# Substitution by substitution: an antibody against LAMTOR5

The target is a molluscan late endosomal/lysosomal adaptor and MAPK and MTOR activator 5, or LAMTOR5. The site of interest takes in a helix near its N-terminus, neighbouring strands and loops, and the C-terminal tail.

Target sequence: MERQLEKHLEETCRVPGISGALCADNNGLCLAARGCKPELAGHVASIAQQASQLHPNASTTPVICIESEGGSVLIKSENDVTMAMFKTPL

The binder is an antibody Fv, made of a heavy and a light variable domain.

Starting design: VH: EVQLVQSGAEVKKPGSSVKVSCKASGGNFRDYIISWVRQAPGQGLEWMGAILASDGTTNYAQKFQGRVTITADESTSTAYMELSSLRSEDTAVYYCARLFQLFYTLDYWGQGTLVTVSS VL: NFMLTQPHSVSESPGKTVTISCTRSSGDISDYLVQWYQQRPGSAPTTVIYEYYRRPSGVPDRFSGSIDSSSNSASLTISGLKTEDEADYYCQSYEGSRVNLVFGGGTKLTVL

Computed backbone of the complex, before any changes:
């Protein structure tokens, strides 16, 4: 796992309200994680793979937003990498 | 470079209120979470609360709930902390600091504002 | 709620190594990130360690952080002590899932 990828995630998370981020490969392997459990990578990758099947002919992968009372998760896949950003209330 | 510049020292009477300002520069103020920390003379640091500048969402330490109000003004890139019903034990240096929420870290601090509460 | 307990003071000679402890009273320290701040007299605090171990840009590598799950504590270690390291040091963590920050009582480091 590259420390450069973790530094990139850290810079991405300077947006307010972001409490964590992770990257996963297509097999659910955690490539990097900050502020969240690396074990979520499998769930994130699986959710992204299933969501892409809802739009099989789309030229771009969907952006997935999961909202709950405790916060939200934004998930998007590009180039065989799935990124998740976790938002938590202040 | 992020900078936080606070308003000047104040002398207040018991029972009154004080409002300290914290002007930010060097970045996008909408993205800032501004925290307030105080330090009584010779004592340690004490977290008071924080505000997300973009939407005004606040979180206050339970000790100060009901006495502290934290606000932000995007047009002037300034956060404010108001403490009411002042007592002598509220005499302290009040700091603003930017919170990086991912690590729960206060990464930039203002210079501090001395508030003296005396009769 | 919980407390972070630090020694009131520590002292050591220039060139030596000092370690400042920070013990968490409840909740597992490995679940709650720890930061360390240096405060020189008359100045605002500055971050010397965040996320248990990491140094901000500009902080010398002689500053290091660690945790020990068995004692539920974090430690700041300063090797190669210099007289300029004489300051107050605070650990800081949080509780719950929200931003509720808690500071330790602070440690005065004297370099003799």
């Amino acid at each position: 796992m590259e420390r450069q990828l973790e530094k990139h995630l850290e810079e991405t998370c300077r947006v307010p309200g972001i409490s964590g981020a992770l990257c996963a490969d297509n097999n659910g392997l955690c490539l990097a994680a900050r502020g969240c459990k690396p074990e979520l990578a499998g769930h994130v990758a699986s959710i992204a793979q299933q969501a892409s099947q809802l739009h099989p002919n789309a030229s771009t992968t969907p952006v997935i937003c999961i909202e709950s009372e405790g916060g939200s998760v934004l998930i998007k896949s590009e180039n065989d990498v799935t990124m998740a950003m976790f938002k938590t209330p202040l | 470079e992020v900078q936080l510049v606070q308003s000047g020292a104040e002398v207040k009477k018991p029972g009154s209120s004080v409002k300290v300002s914290c002007k930010a520069s060097g970045g996008n103020f909408r993205d800032y979470i501004i925290s307030w920390v105080r330090q009584a003379p010779g004592q340690g640091l004490e977290w008071m609360g924080a505000i997300l500048a973009s939407d005004g969402t606040t979180n206050y330490a339970q000790k100060f709930q009901g006495r502290v109000t934290i606000t932000a003004d995007e047009s002037t890139s300034t956060a404010y902390m108001e403490l009411s019903s002042l007592r002598s034990e509220d005499t302290a240096v009040y700091y603003c600091a930017r919170l990086f929420q991912l690590f729960y870290t206060l990464d930039y601090w203002g210079q501090g504002t001395l508030v003296t509460v005396s009769s | 709620n919980f407390m972070l307990t630090q020694p009131h003071s520590v002292s050591e000679s220039p060139g030596k190594t000092v370690t400042i402890s920070c013990t968490r009273s409840s909740g597992d320290i490995s679940d709650y990130l720890v930061q360390w701040y240096q405060q020189r007299p008359g100045s605002a605090p500055t971050t010397v360690i965040y996320e248990y171990y990491r140094r901000p840009s500009g902080v010398p590598d002689r500053f290091s952080g660690s945790i020990d799950s068995s004692s539920n504590s974090a430690s700041l270690t300063i090797s190669g002590l210099k007289t300029e390291d004489e300051a107050d040091y605070y650990c800081q963590s949080y509780e719950g899932s929200r931003v509720n920050l808690v500071f330790g009582g602070g440690t005065k480091l004297t370099v003799l």

Every structure and binding effect described here comes from computation rather than experiment. Binder residues carry H: or L: for the heavy or light chain, and target residues have no prefix. Numbering runs sequentially along each chain, without an antibody numbering scheme. Each trial modifies the best design so far and is compared with it.

## H:p.Leu102Ala + H:p.Tyr104Phe

Should we expect H:p.Leu102Ala + H:p.Tyr104Phe to leave binding intact, or change it? The prediction is a large change for the better.

The starting design cannot be placed reliably on the target, but this variant can. In CDR-H3, the heavy chain's third binding loop, H:Ala102 rests against Cys13 and Ser19, while H:Phe104 makes no consistent contact. Alanine may fit where leucine is too bulky, though the two substitutions cannot be judged separately. Both carry forward.

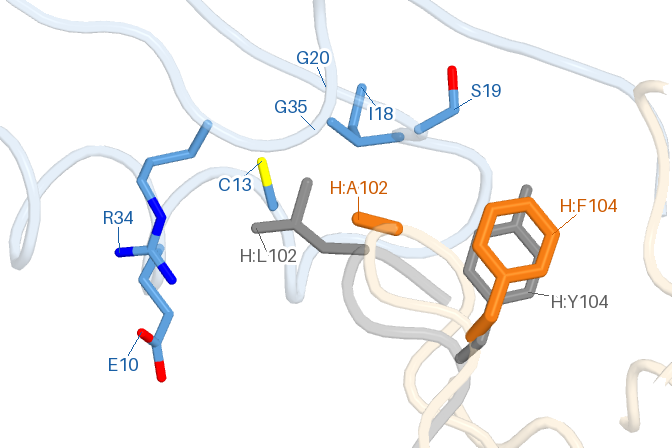
H:p.Leu102Ala + H:p.Tyr104Phe near Cys13, Ile18 and Ser19, with old side chains in gray, new ones in orange and target residues in blue. Throughout, dashed lines are the polar contacts of just the one model drawn; some don't hold up in repeat predictions, and the text doesn't count them.

## L:p.Asp31Glu + L:p.Glu51Asp

Is L:p.Asp31Glu + L:p.Glu51Asp tolerated without loss of affinity? No, predicted affinity drops sharply.

Beforehand, L:Asp31 in CDR-L1 only grazes Lys37, while L:Glu51 in CDR-L2 forms a salt bridge with Arg34. Afterwards, the binder has no dependable placement. Both substitutions preserve charge, so reach may be the issue: aspartate is one carbon shorter than glutamate and could fall short of Arg34. Neither is kept.

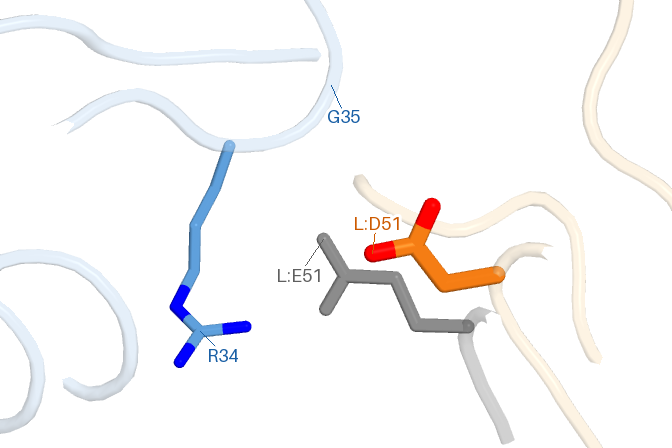
L:p.Glu51Asp beside the target's Arg34 and Gly35.

## H:p.Asp31Asn

How does predicted affinity respond to H:p.Asp31Asn? It holds about steady.

This CDR-H1 residue lies against Pro16 as either aspartate or asparagine. The two have similar shapes, which suggests that the negative charge matters little here. The best design so far keeps H:Asp31.

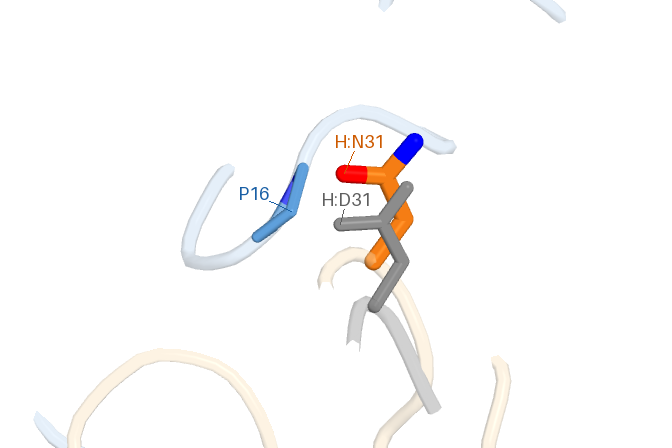
H:p.Asp31Asn next to the target's Pro16.

## H:p.Asn59Thr + L:p.Arg98Phe

Would H:p.Asn59Thr + L:p.Arg98Phe make this a worse binder or a better one? Far worse, the prediction says.

H:Asn59 in CDR-H2 and L:Arg98 in CDR-L3 both touch the terminal Leu90, and the arginine also hydrogen-bonds to its backbone. The variant finds no convincing position on the target. A phenylalanine side chain cannot supply that bond, which may explain the loss, although the branched threonine could contribute. Both are dropped.

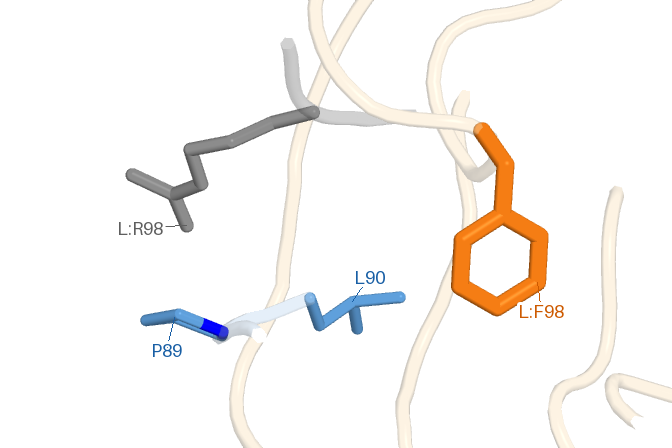
L:p.Arg98Phe near Pro89 and Leu90, with the variant overlaid on the earlier design's pose.

## H:p.Phe100Arg + L:p.Arg54Tyr

Does H:p.Phe100Arg + L:p.Arg54Tyr hurt or help? Neither: predicted binding is about the same.

In CDR-H3, H:Phe100 lies across the helix residues Glu10, Cys13 and Arg14. Arginine keeps only the Arg14 contact and brings two positive charges together. In CDR-L2, L:Tyr54 gives up a salt bridge to Glu6 but still touches Arg34, now without a like charge.

Elsewhere, L:Glu51 gains a hydrogen bond to the Gly35 backbone, and H:Arg98 is no longer close to Arg14. Gains and losses may cancel, and the pair is not carried forward.

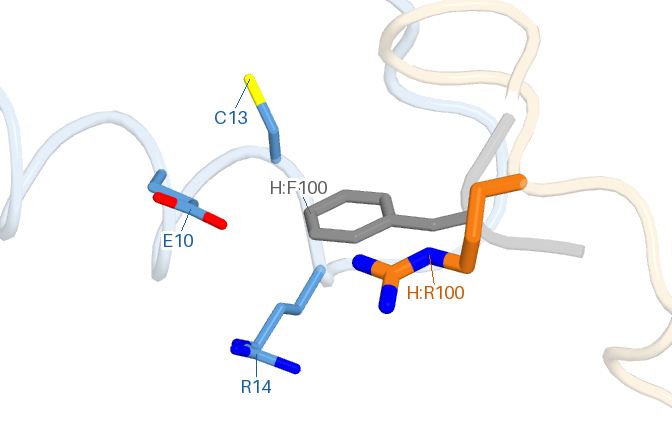
H:p.Phe100Arg beside the helix residues Glu10, Cys13 and Arg14.

## H:p.Phe103Gly

Should H:p.Phe103Gly leave binding as it is, or change it? It changes predicted binding for the better.

H:Phe103 in CDR-H3 presses against Glu10, Cys13, Arg34 and Gly35, whereas glycine merely brushes Ser19 and Gly35. With the ring gone, H:Gln101 reaches Ile18, L:Leu33 meets Gly35, and L:Glu51 hydrogen-bonds to the Gly35 backbone.

Some contacts disappear too: H:Asp31 with Pro16, H:Ala102 with Ser19, and the bond from H:Gln101 to the Thr88 backbone. A small, flexible residue plausibly lets its neighbours settle more comfortably. H:Gly103 joins the best design so far.

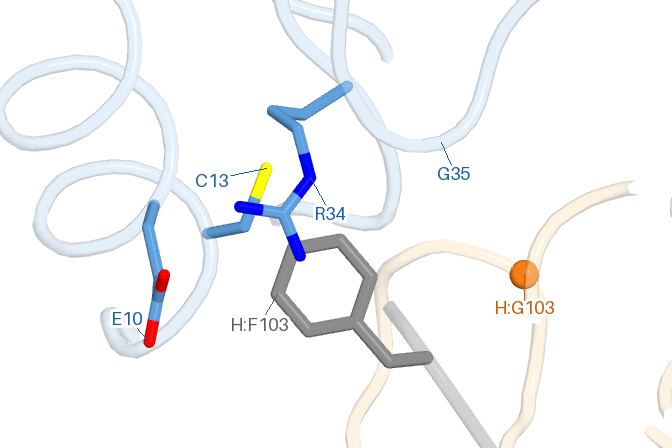
H:p.Phe103Gly among the target's Glu10, Cys13, Arg34 and Gly35.

## H:p.Gln101Asn + L:p.Arg54Tyr

Can the binder take H:p.Gln101Asn + L:p.Arg54Tyr without losing affinity? No, it is predicted to lose affinity.

H:Gln101 in CDR-H3 hydrogen-bonds to the Gly17 backbone and lies along Gly17, Ile18 and Ser19. The shorter asparagine bonds to the backbones of Cys13, Val15 and Ile18, but stays snug only against Ile18. Meanwhile, L:Tyr54 has no lasting contact, giving up arginine's salt bridge to Glu6 and its bond to the Ala33 backbone. Either substitution could be responsible, and neither is kept.

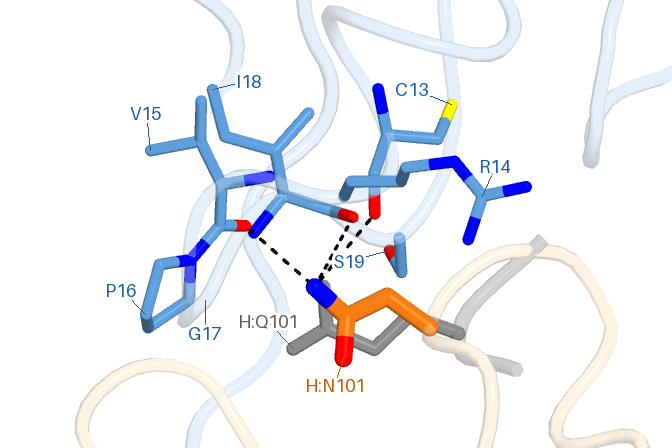
H:p.Gln101Asn along the target segment from Cys13 to Ser19.

## L:p.Arg54Pro

What happens to predicted affinity with L:p.Arg54Pro? It falls.

Proline loses the links to Glu6 and Ala33 and offers no stable replacement. Those interactions seem to outweigh arginine's awkward closeness to the positive Arg34, though proline may also constrain CDR-L2. L:Arg54 stays.

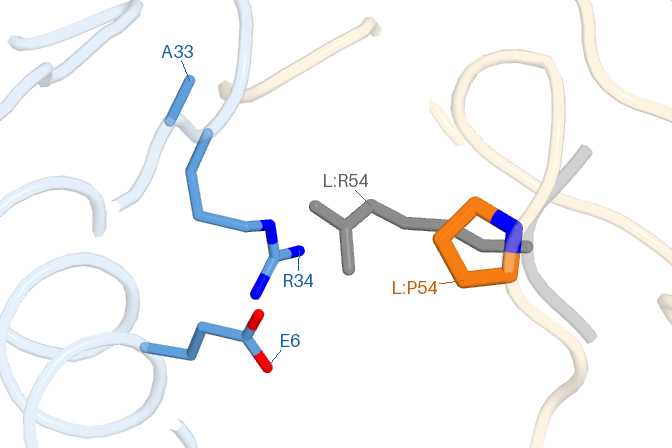
L:p.Arg54Pro with the target's Glu6, Ala33 and Arg34.

## H:p.Asp31Ser + L:p.Leu33Gly

Would binding be worse or better with H:p.Asp31Ser + L:p.Leu33Gly? It is predicted to be worse.

H:Ser31 only skims Arg14, just as the aspartate does. The clearer difference is in CDR-L1, where L:Leu33 covers Gly35 and glycine loses that contact. A target glycine leaves backbone exposed for a side chain to lie on, so removing the leucine is the likelier cause. The pair is set aside.

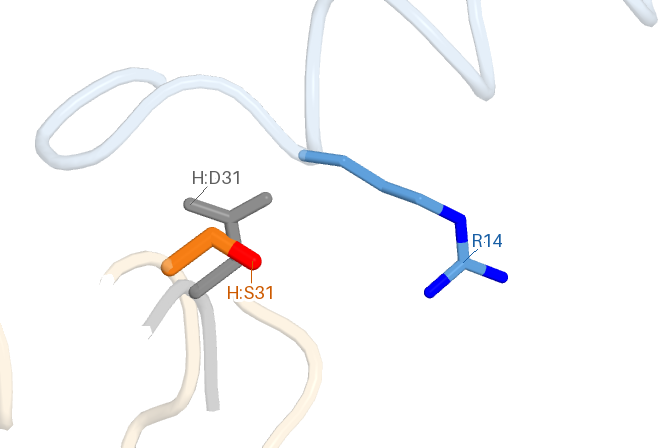
H:p.Asp31Ser near the target's Arg14.

## H:p.Phe100Arg + H:p.Gln101Ile

Does H:p.Phe100Arg + H:p.Gln101Ile help or hurt? It hurts predicted binding badly.

H:Arg100 trades the ring's packing on the helix for a salt bridge with Glu10, close to the like charge of Arg14. H:Ile101 touches only Ser19, and its nonpolar side chain cannot keep the hydrogen bond to Gly17. Elsewhere, L:Ser97 gains contact with Gly70.

H:Arg100 was part of a neutral pair earlier, which casts suspicion on the isoleucine, but both partner and background differ. Neither substitution goes forward.

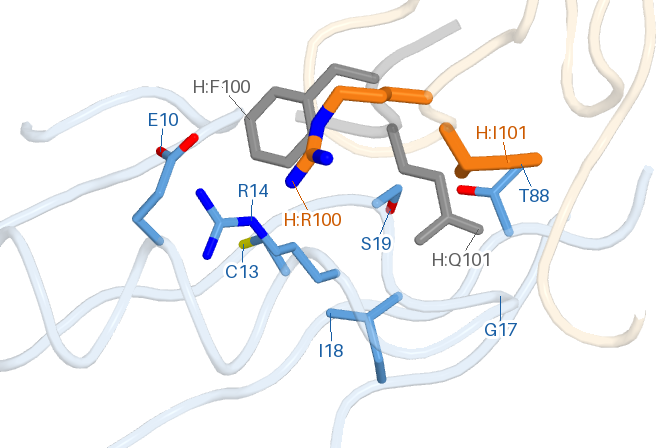
H:p.Phe100Arg + H:p.Gln101Ile near Glu10, Cys13, Arg14, Gly17, Ile18 and Ser19.

## H:p.Phe100Tyr + L:p.Glu51Leu

Should we expect binding to stay intact after H:p.Phe100Tyr + L:p.Glu51Leu, or to change? The computed change is large, and for the worse.

The variant cannot be positioned with confidence. Leucine can reproduce neither the L:Glu51 salt bridge to Arg34 nor its hydrogen bond to Gly35, and tyrosine adds a hydroxyl to the ring that faces the helix. Together with the earlier aspartate variant, this points to a need for L:Glu51, though neither trial isolates it. The best design so far is unchanged.

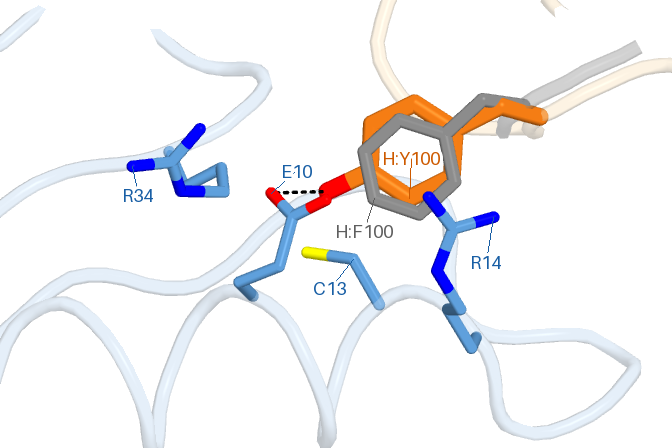
H:p.Phe100Tyr with the target's Glu10, Cys13, Arg14 and Arg34.

## L:p.Leu33Phe + L:p.Tyr52Asp

Is L:p.Leu33Phe + L:p.Tyr52Asp tolerated without loss of affinity? Yes, and predicted affinity even improves.

L:Phe33 extends the leucine's contact with Gly35 to Cys36 and Lys37. In CDR-L2, L:Tyr52 has no regular partner, whereas L:Asp52 forms a salt bridge with Lys37, which loses its bridge to L:Asp31. The backbones of L:Ser30 and L:Tyr32 also gain hydrogen bonds to Lys37.

A broad ring and a nearby acid appear to suit this lysine, with its long hydrocarbon stem and charged tip. Both substitutions carry forward.

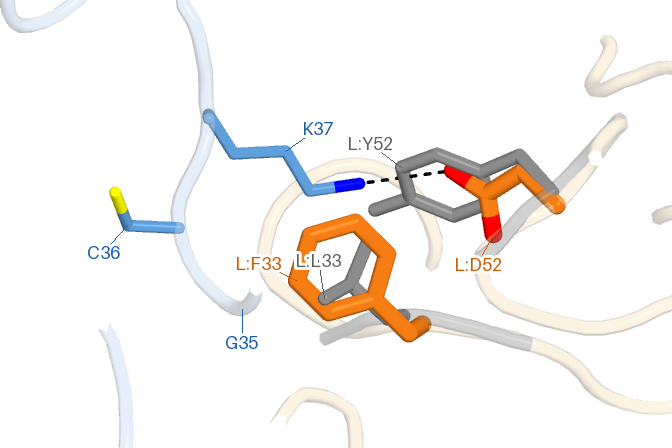
L:p.Leu33Phe + L:p.Tyr52Asp beside the loop residues Gly35, Cys36 and Lys37.

## L:p.Asp52Gly

Where does L:p.Asp52Gly take predicted affinity? It lowers it.

Glycine loses the salt bridge, and Lys37 pairs with L:Asp31 again. The lysine also loses its bonds to the L:Ser30 and L:Tyr32 backbones and its contact with L:Phe33. This single substitution suggests that L:Asp52 holds Lys37 where the other residues can engage it. The aspartate stays.

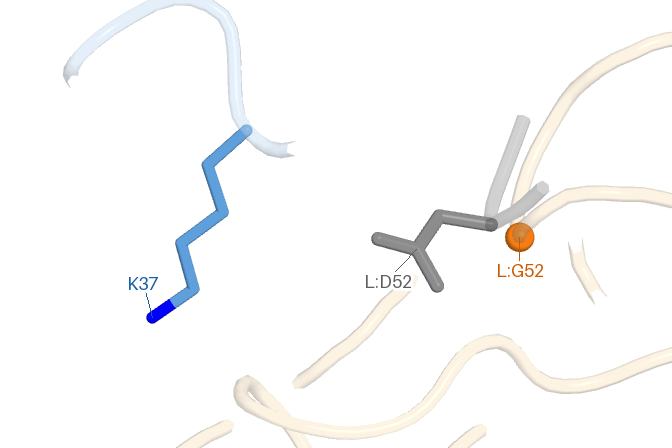
L:p.Asp52Gly near the target's Lys37.

## H:p.Thr57Met + L:p.Phe33Asn

Would H:p.Thr57Met + L:p.Phe33Asn make the antibody worse or better at binding? Far worse, as modelled.

In CDR-H2, H:Met57 touches Leu90 as the threonine does. L:Asn33, however, makes only glancing contact with Gly35, Cys36 and Lys37. The small polar side chain probably cannot replace the ring's broad surface, although a cost from methionine cannot be excluded. Both are dropped.

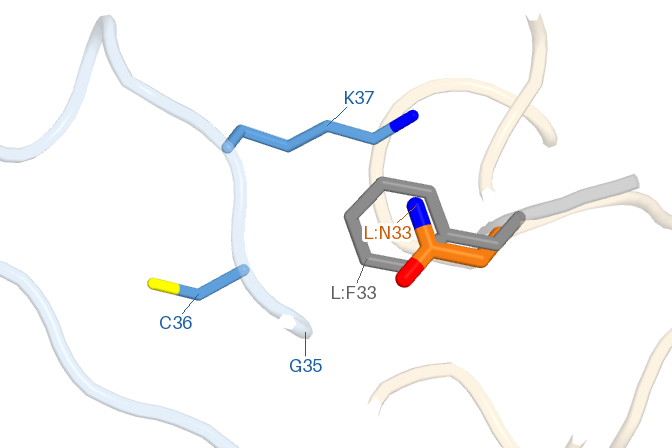
L:p.Phe33Asn alongside the target's Gly35, Cys36 and Lys37.

## H:p.Leu52Trp

Does H:p.Leu52Trp hurt or help binding? It is predicted to hurt.

H:Leu52 in CDR-H2 sits against Pro16, while tryptophan meets Leu90 instead. Contacts that the best design so far makes through CDR-H3 also vanish: H:Gln101 with Pro16, and H:Phe104 with Thr88. The larger side chain may disturb the fit of the neighbouring loop. Leucine is retained.

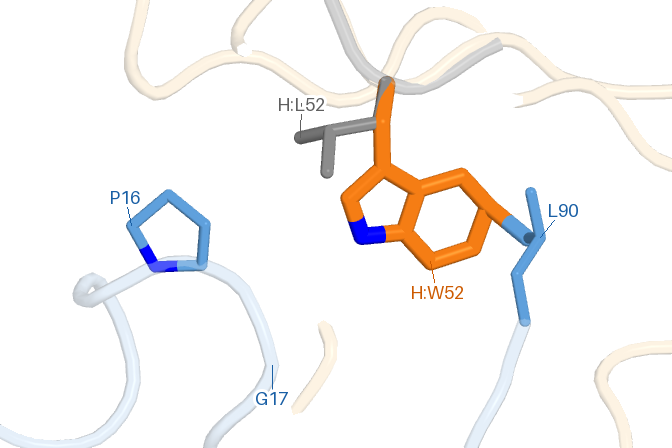
H:p.Leu52Trp with the target's Pro16, Gly17 and Leu90.

## H:p.Phe100Leu + L:p.Tyr32Leu

Will H:p.Phe100Leu + L:p.Tyr32Leu leave binding intact, or change it? It changes predicted binding for the worse.

In CDR-L1, L:Leu32 keeps the hydrogen bond to Lys37, which uses the binder's backbone. H:Leu100 loses its hold on the helix. Next door, H:Gln101 loses its Pro16 contact and its bonds to the Cys13 and Val15 backbones, while gaining a bond to the Thr88 backbone. The missing phenylalanine ring is the likelier explanation, and neither substitution is kept.

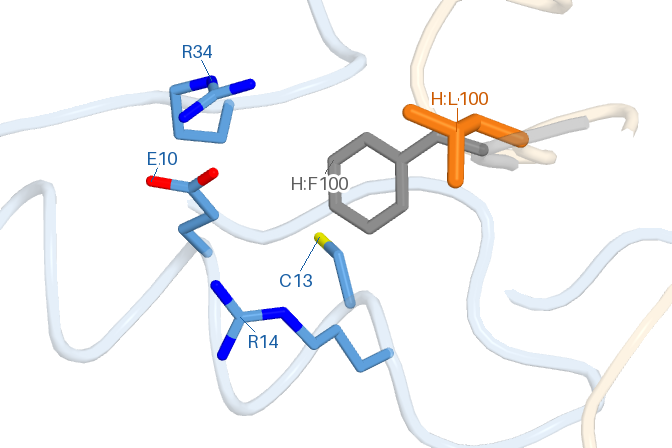
H:p.Phe100Leu near the target's Glu10, Cys13, Arg14 and Arg34.

## The best design overall

The top-ranked variant carries H:p.Leu102Ala + H:p.Phe103Gly + H:p.Tyr104Phe + L:p.Leu33Phe + L:p.Tyr52Asp. It ranks far above the starting design, and its interface is predicted with confidence.

Its sequence: VH: EVQLVQSGAEVKKPGSSVKVSCKASGGNFRDYIISWVRQAPGQGLEWMGAILASDGTTNYAQKFQGRVTITADESTSTAYMELSSLRSEDTAVYYCARLFQAGFTLDYWGQGTLVTVSS VL: NFMLTQPHSVSESPGKTVTISCTRSSGDISDYFVQWYQQRPGSAPTTVIYEDYRRPSGVPDRFSGSIDSSSNSASLTISGLKTEDEADYYCQSYEGSRVNLVFGGGTKLTVL

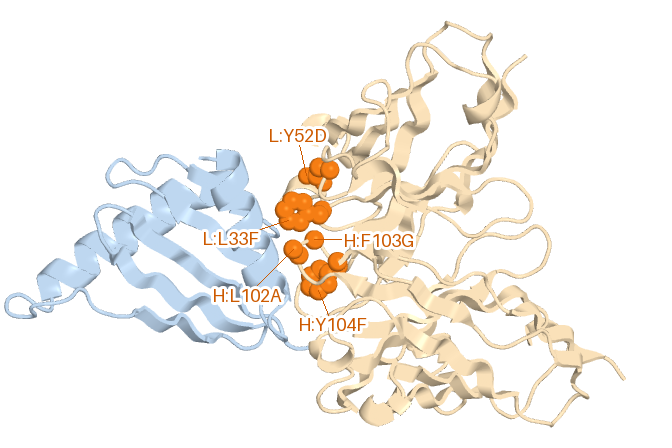
The whole complex, with the target in pale blue, the binder in pale orange and side chains that differ from the start as orange spheres.

## What this target wants from a binder

At the helix and the loop after it, the predictions favor an aromatic H:Phe100 across Glu10, Cys13 and Arg14, followed by the long, polar H:Gln101, which bonds to the backbones of Cys13, Val15, Gly17 and Ile18. Small residues come next, with direct support for H:Gly103 and only paired evidence for H:Ala102. H:Phe104 meets Thr88, and the medium-sized, hydrophobic H:Leu52 covers Pro16.

On the light chain, they favor complementary charges: L:Glu51 for Arg34, L:Asp52 for Lys37 and L:Arg54 for Glu6. Beside these, the broad ring of L:Phe33 spans Gly35 to Lys37. At the target's tail, H:Ile33, H:Thr57, H:Asn59 and L:Val99 surround Leu90, though the trials say less about which side chains are best there.

The predictions argue against bulky rings in place of H:Gly103 or H:Leu52, and against stripping away the salt bridges of L:Asp52 or L:Arg54 without compensation. Paired trials add less certain warnings against shrinking L:Phe33 or replacing H:Phe100, H:Gln101, L:Glu51 or L:Arg98. Even a substitution that preserves charge or polarity deserves caution if it shortens a side chain's reach.